Side-chain replacements in a minibinder against UPF0311 protein CSV77_09000

The starting design is a 63-residue minibinder, three helices preceded by a loop, that sits against strands and loops of UPF0311 protein CSV77_09000 from Planococcaceae. All structures and binding outcomes here come from prediction, and none is measured.

Target sequence: MQFYNAPNLEFLCNMTLDVEVDFPVLKKTYNGSGRRIIGVTGGKLTGPKFEAKVLPGGSDWITVREDGTIIQDVKIVLETDDHETILMIYRGIRTGPKEILEKLNRGEKVPADQYYFRHAPIFETDSPKYDWMNKHIFVATGERLPSGVQYSIFTVK

Starting binder: MSKRVRYNPDSTPEEMAKAFKERLEELGITDEEDIEDRLFEYALVMGYEAYRKFLEYLAEYLK

Predicted starting complex, target first:
């Protein structure tokens, strides 16, 4: 018996977030990192098992490290199209070679395989229909697209 | 009045550039380094084509 088989991933949904762009900034804290507190004003999740909107009032408390690595720290609330409430919390990482991060920061197109952009959400709900989400681990890929940033979220089976 | 600018699927690069310029004027920001710092905050959240068009509109406004 092999000890290690890769877990199967099953597509859950695509997600976009609506955000404030004029948000509080700490350019550099005592340990050299920057912080941005990005308000989330909305968003949408669309997938074969459900559709949901992101309610206002959430936020992403990012850290920008000295090497340009971005750490996301997101708490948001979802309302499904059938009116169930799901909490979504995730930490993410966007990083890559210095030259690649500089291109991203200038708003240049960068192929997604040239940088690392991932997060691992957890979900919490009291919905019987969506209770299976309380009992799974998820992973997501992010990509900067022509019109915005998008995530594809997968259930780890 | 809310002074915070938002980015969502309905946002256009031209509207974002106008909002950026108006916000600079409101806050009295004229220094190039301060302007570049604020541009980073927009680049962080905008799509890459939207951001390029935003910069083109902004360049017209700042002439």

The binder's opening loop runs beside a target strand, with Val5 and Tyr7 pairing backbones with target Val21 and Val19. Tyr7 also hydrogen bonds to the backbone of target Ser147. Helix 2 lies across target Val21, Phe23 and Val25 and forms salt bridges with target Asp22, Lys27 and Arg36. At the start of helix 3, binder residues 48 to 50 bond to the backbone of target Leu145 and Pro146.

Each step modifies the best design so far, called the reference. Target residues are always labelled as such, and all others are the binder's.

Step 1. Think of Y7Q as a predicted downgrade to binding. In the opening loop, Tyr7 links target Val19 and Ser147 through hydrogen bonds, while glutamine only grazes these residues and their neighbours. Arg6 also loses contact with target Thr41. Tyrosine's long, rigid side chain probably spans a gap that glutamine cannot. The starting design remains the reference.

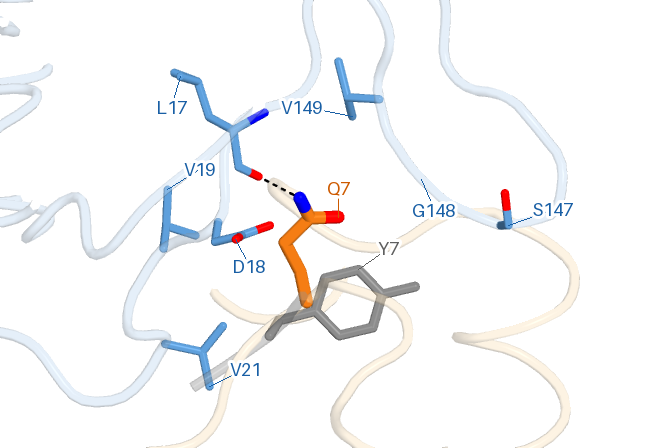
Y7Q near target Val19 and Ser147, with the old side chain in gray, the new one in orange and target residues in blue. These views use one predicted model apiece and draw its polar contacts as dashes; a bond that most other predictions lack is treated as absent in the text.

Step 2. The E41Q+E49V variant of the binder gains predicted affinity. On helix 2, Glu41 lies against target Phe23 and Val25 and pairs with target Arg36. Gln41 gives up that salt bridge, stays against target Phe23 and hydrogen bonds to the backbone of target Val21. An amide can donate a hydrogen bond where a carboxylate cannot, which may explain the gain. Asp37 meanwhile switches its salt bridge from target Lys27 to target Arg36. Val49 holds target Pro146 much as Glu49 does, so its contribution is unclear. Both replacements carry forward.

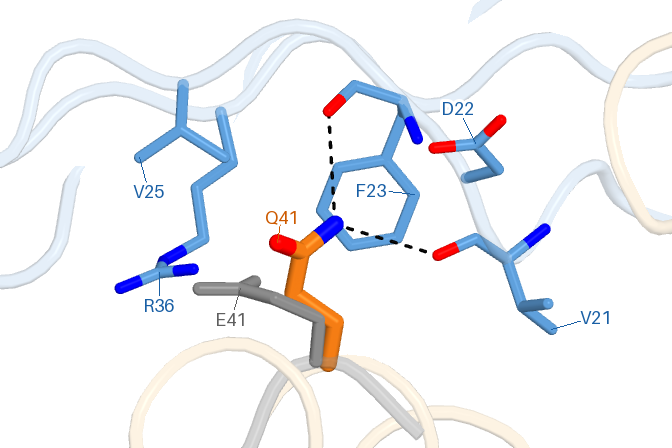
E41Q beside target Val21, Phe23, Val25 and Arg36.

Step 3. What Y7P+A43R+Y48L does, basically, is sharply reduce predicted binding. The variant cannot be placed reliably, so only the old contacts offer clues. Proline lacks both the backbone NH and the hydroxyl of Tyr7. Arginine brings bulk and positive charge to a position whose backbone bonds to target Arg144. Leucine removes the Tyr48 ring from among target Lys109, Arg144, Leu145 and Pro146. Any of these could be responsible, and none is kept.

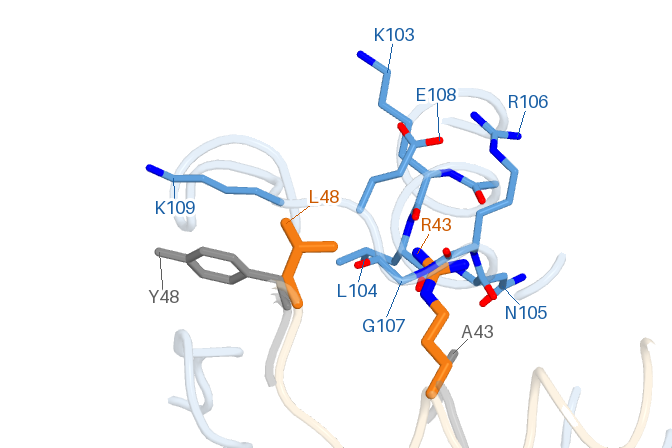
Y48L and A43R overlaid on the reference pose, near target Asn105, Gly107 and Lys109.

Step 4. Think of F40E as an upgrade to modelled binding. Phe40, on helix 2, rests against target Arg36 and Asn105. Glutamate keeps the asparagine contact and forms a salt bridge with the arginine, so an acid seems to suit this polar patch better than a ring. Asp37 returns to pairing with target Lys27, and Leu44 now meets target Phe23. This becomes the reference.

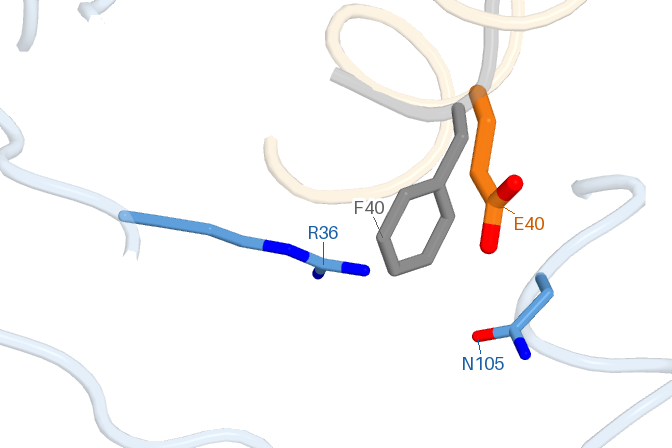
F40E with target Arg36 and Asn105.

Step 5. The V5I+Y7F variant loses a great deal of predicted affinity. Both loop residues keep their backbone pairing. Phe7, however, has no hydroxyl, and it trades the bond to target Ser147 for contact with target Gly148. The larger Ile5 loses valine's packing and hydrogen bond with target Asp22, and Leu44 leaves target Phe23. The missing hydroxyl is a plausible cause, though isoleucine may share the blame. Both are dropped.

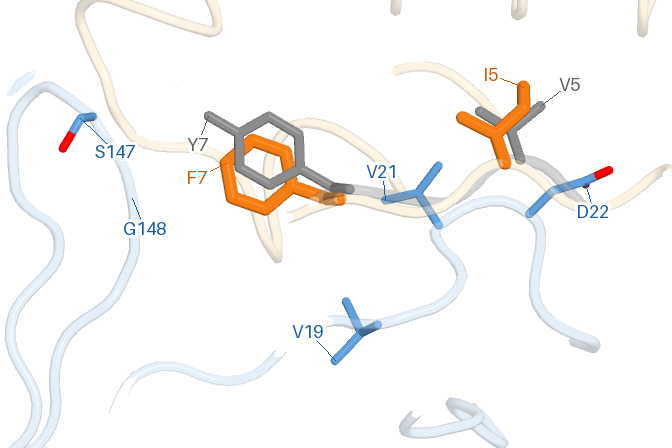
Y7F and V5I near target Val19, Val21, Asp22, Ser147 and Gly148.

Step 6. What E33L+Y48R+A50L does is cut expected binding steeply. No dependable pose emerges. In the reference, Glu33 on helix 2 only brushes target Lys27, whereas Tyr48 and Ala50 hold the loop around target Pro146. Arg48 could be repelled by target Lys109 and Arg144, and Leu50 could crowd the close backbone pairing. The reference stands.

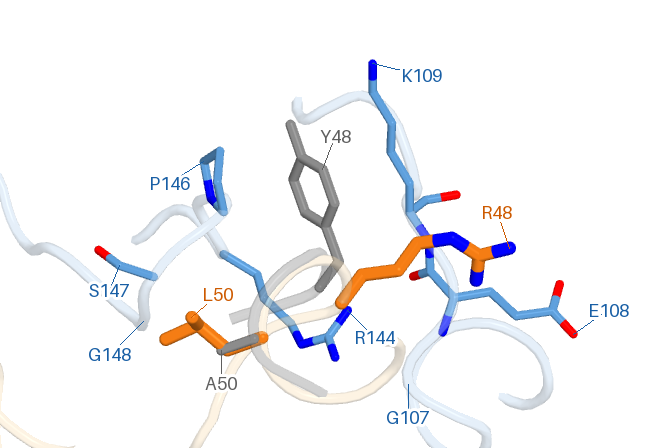
Y48R and A50L overlaid on the reference pose, by target Lys109, Arg144 and Pro146.

Step 7. Think of Y7F+E40S+M46Y as a major downgrade to predicted binding. The new pose is too uncertain to read. Chemically, the variant lacks the hydroxyl that reaches target Ser147 and the charge that pairs with target Arg36. It also puts a ring in the loop after helix 2, where the Met46 backbone bonds to target Arg144. These effects cannot be separated, and all three replacements are discarded.

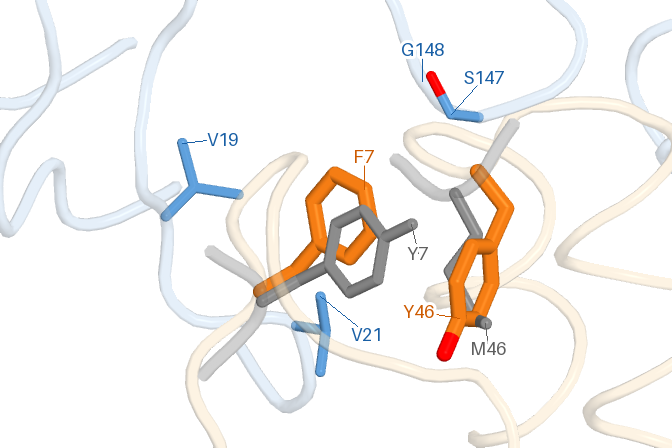
Y7F and M46Y with target Val19, Val21, Ser147 and Gly148.

Step 8. The R38Y+Y48W+Y51N variant falls far behind in computed affinity. It has no trustworthy placement on the target. Tyrosine cannot reproduce the salt bridge from Arg38 on helix 2 to target Asp22. On helix 3, tryptophan may be too large for the Tyr48 site, and asparagine offers target Gly107 less surface than Tyr51 does. Nothing carries forward.

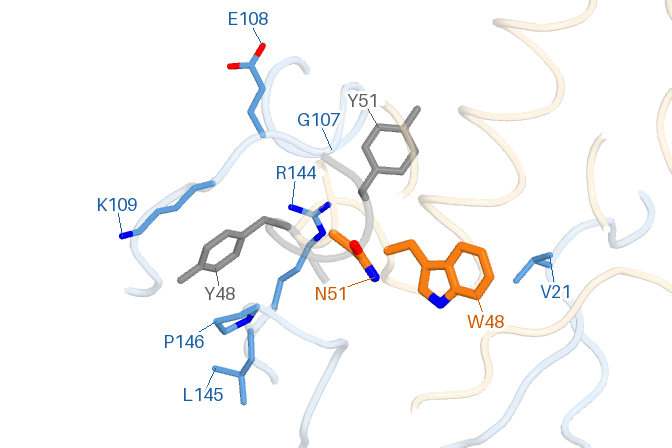
Y48W and Y51N overlaid on the reference pose, near target Gly107, Lys109, Arg144 and Pro146.

Step 9. What Y7Q+Y51E does, basically, is greatly weaken modelled binding. Its contacts cannot be assigned with confidence. Y7Q is already unfavorable alone in step 1, so it probably contributes here. Glu51 may add to the cost by placing a charge where a ring rests on target Gly107. The reference is unchanged.

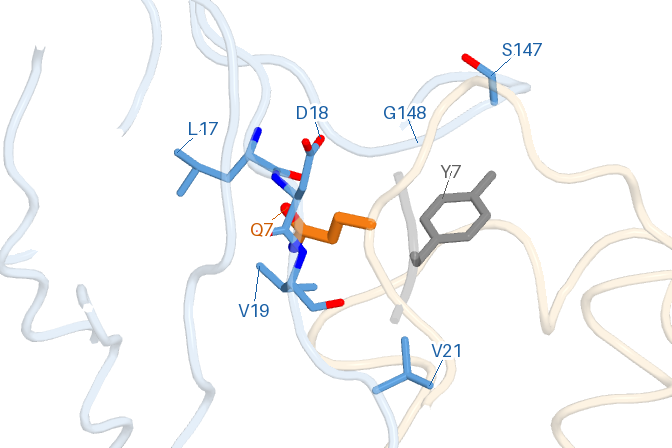
Y7Q overlaid on the reference pose, beside target Leu17, Val19 and Ser147.

Step 10. Think of P9E+M46L+V49E as a predicted upgrade to binding. Pro9, in the opening loop, hardly reaches target Asp18, while Glu9 forms a new salt bridge with target Lys44. Leu46 keeps the backbone bond to target Arg144, and the restored Glu49 keeps the bond and packing with target Pro146. The new charge pair is the most visible explanation, but it is not tested alone. All three enter the reference.

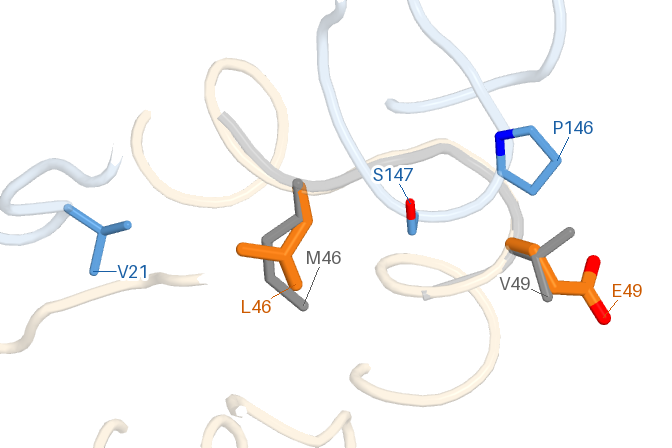
M46L and V49E near target Val21, Pro146 and Ser147.

Step 11. The Q41E variant suffers a large loss of predicted affinity. In the reference, Gln41 hydrogen bonds to the backbone of both target Val21 and Phe23. Glutamate still lies against target Phe23 and Val25 and regains its salt bridge with target Arg36, but both hydrogen bonds disappear. So do the packing of Arg4 on target Asp22, that of Leu44 on target Phe23, and the bond from Gly47 to target Ser147. This reversal isolates position 41 and suggests that satisfying the target backbone matters more than offering a second acid to an arginine already paired with Glu40. Gln41 stays.

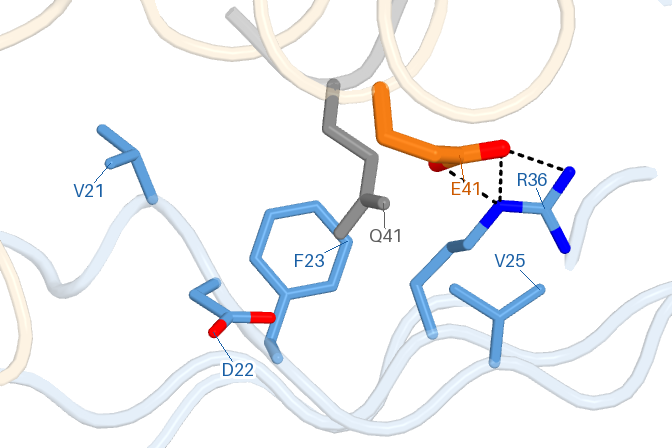
Q41E among target Val21, Phe23, Val25 and Arg36.

Step 12. What R4K+Y7N+R38K does is reduce computed binding severely. Loop residue Arg4 lies along target Glu20, Asp22 and Pro24 and bonds to the aspartate's backbone, whereas Lys4 makes only a salt bridge with target Glu20. Asn7 bonds to the backbone of target Leu17 and Val19 but no longer reaches target Ser147. Lys38 preserves the pairing with target Asp22. Elsewhere, Glu9 loses target Lys44 and Met16 leaves target Val21. The two loop replacements look the likelier culprits, and the whole set is rejected.

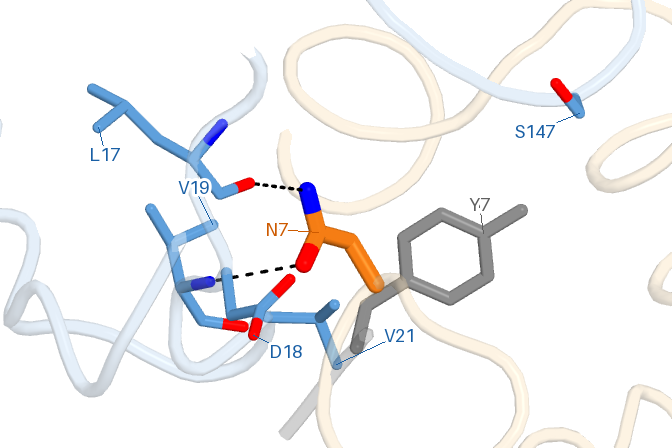
Y7N with target Leu17, Asp18, Val19 and Ser147.

Step 13. Think of R38E+Q41S+Y48E as a steep downgrade to expected binding. With no credible pose, the explanation rests on chemistry. Glu38 would face a like charge in target Asp22, serine is probably too short to make the Gln41 bonds, and Glu48 gives up aromatic packing, even though target Lys109 and Arg144 might welcome an acid. The reference holds.

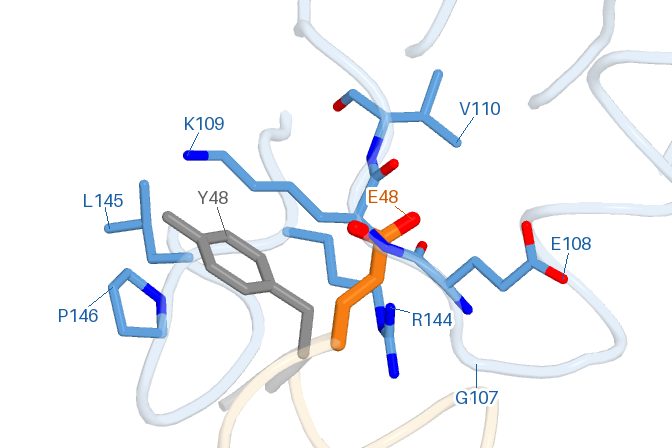
Y48E overlaid on the reference pose, by target Lys109, Arg144, Leu145 and Pro146.

Step 14. The R4K+E40K+Y42F variant loses heavily in modelled affinity. Lys4 again swaps arginine's broad contact for a salt bridge with target Glu20. Lys40 finds no stable partner, as might be expected when the acid facing target Arg36 becomes a base. Phe42, on helix 2, sits against target Val21 just as tyrosine does. Arg6 and Met16 also lose contacts, and Gln41 loses its bond to target Phe23. Suspicion falls mainly on the lysines, and no replacement is retained.

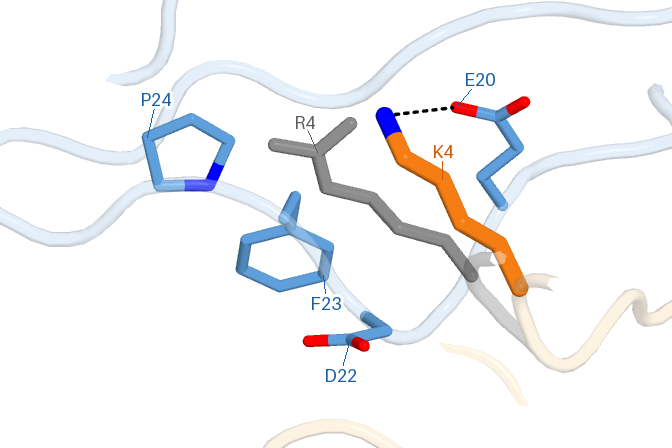
R4K beside target Glu20, Asp22, Phe23 and Pro24.

Step 15. What E33W+G47L does, basically, is lower predicted binding drastically. Where this variant sits is unresolved. In the reference, Glu33 now pairs with target Lys27, a salt bridge tryptophan cannot make. Gly47, in the short loop before helix 3, bonds backbone to backbone with target Ser147, and leucine may crowd or strain that turn. Neither is adopted.

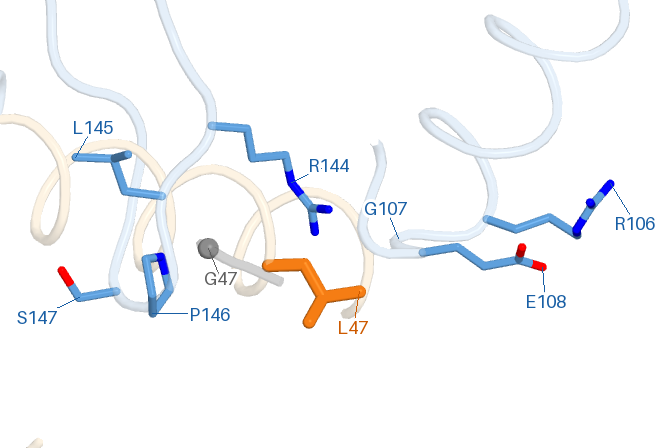
G47L overlaid on the reference pose, near target Arg144, Pro146 and Ser147.

Step 16. Think of R4K+Q41E+E49V as a large predicted downgrade. The pose is again unreliable. Q41E is costly alone in step 11 and could be enough here, while Lys4 may forfeit the backbone bond to target Asp22 as before. Val49 is less suspect, since it holds target Pro146 in earlier references. The step 10 design remains the reference.

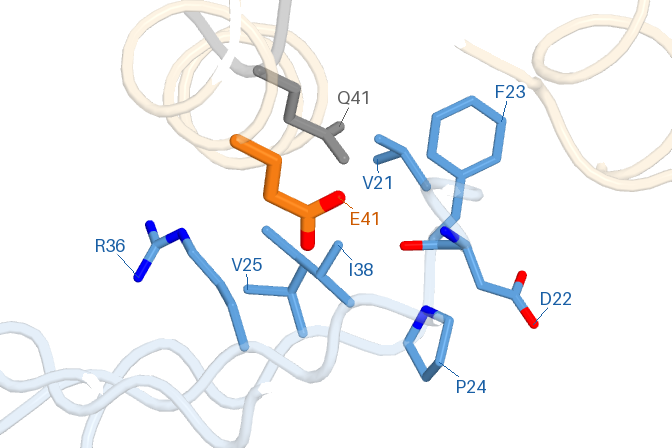
Q41E with target Val21, Phe23, Val25, Arg36 and Ile38.

The best design overall is the one from step 10, which differs from the start by P9E+F40E+E41Q+M46L. Its predicted binding is far better than the starting design's, and its interface is modelled with confidence.

Final binder: MSKRVRYNEDSTPEEMAKAFKERLEELGITDEEDIEDRLEQYALVLGYEAYRKFLEYLAEYLK

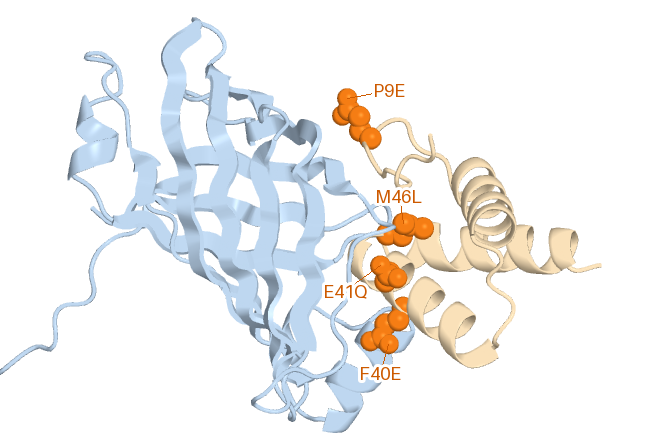
The final complex, with the target in pale blue, the binder in pale orange and side chains that differ from the start as orange spheres.

The predictions favor a binder that satisfies this target's exposed backbone. The clearest cases, each tested alone, are tyrosine at position 7, linking target Val19 and Ser147, and glutamine at 41, bonding to target Val21 and Phe23. A single replacement also supports glutamate at 40, opposite target Arg36. Around these, Val5, Met16, Tyr42, Leu44 and Val45 cover the hydrophobic patch at target Val19, Val21 and Phe23. Arg23 and Arg38 meet target Asp22, Glu33 and Asp37 meet target Lys27, and Glu9 meets target Lys44.

Combined replacements suggest, less firmly, keeping arginine at 4, glycine at 47 and tyrosine at 48, while 46 accepts methionine or leucine and 49 accepts valine or glutamate. The things to avoid appear to be like charges facing target Asp22 or Arg36, extra bulk against the loop around target Pro146, and seemingly conservative swaps that remove a hydrogen bond to the target's backbone.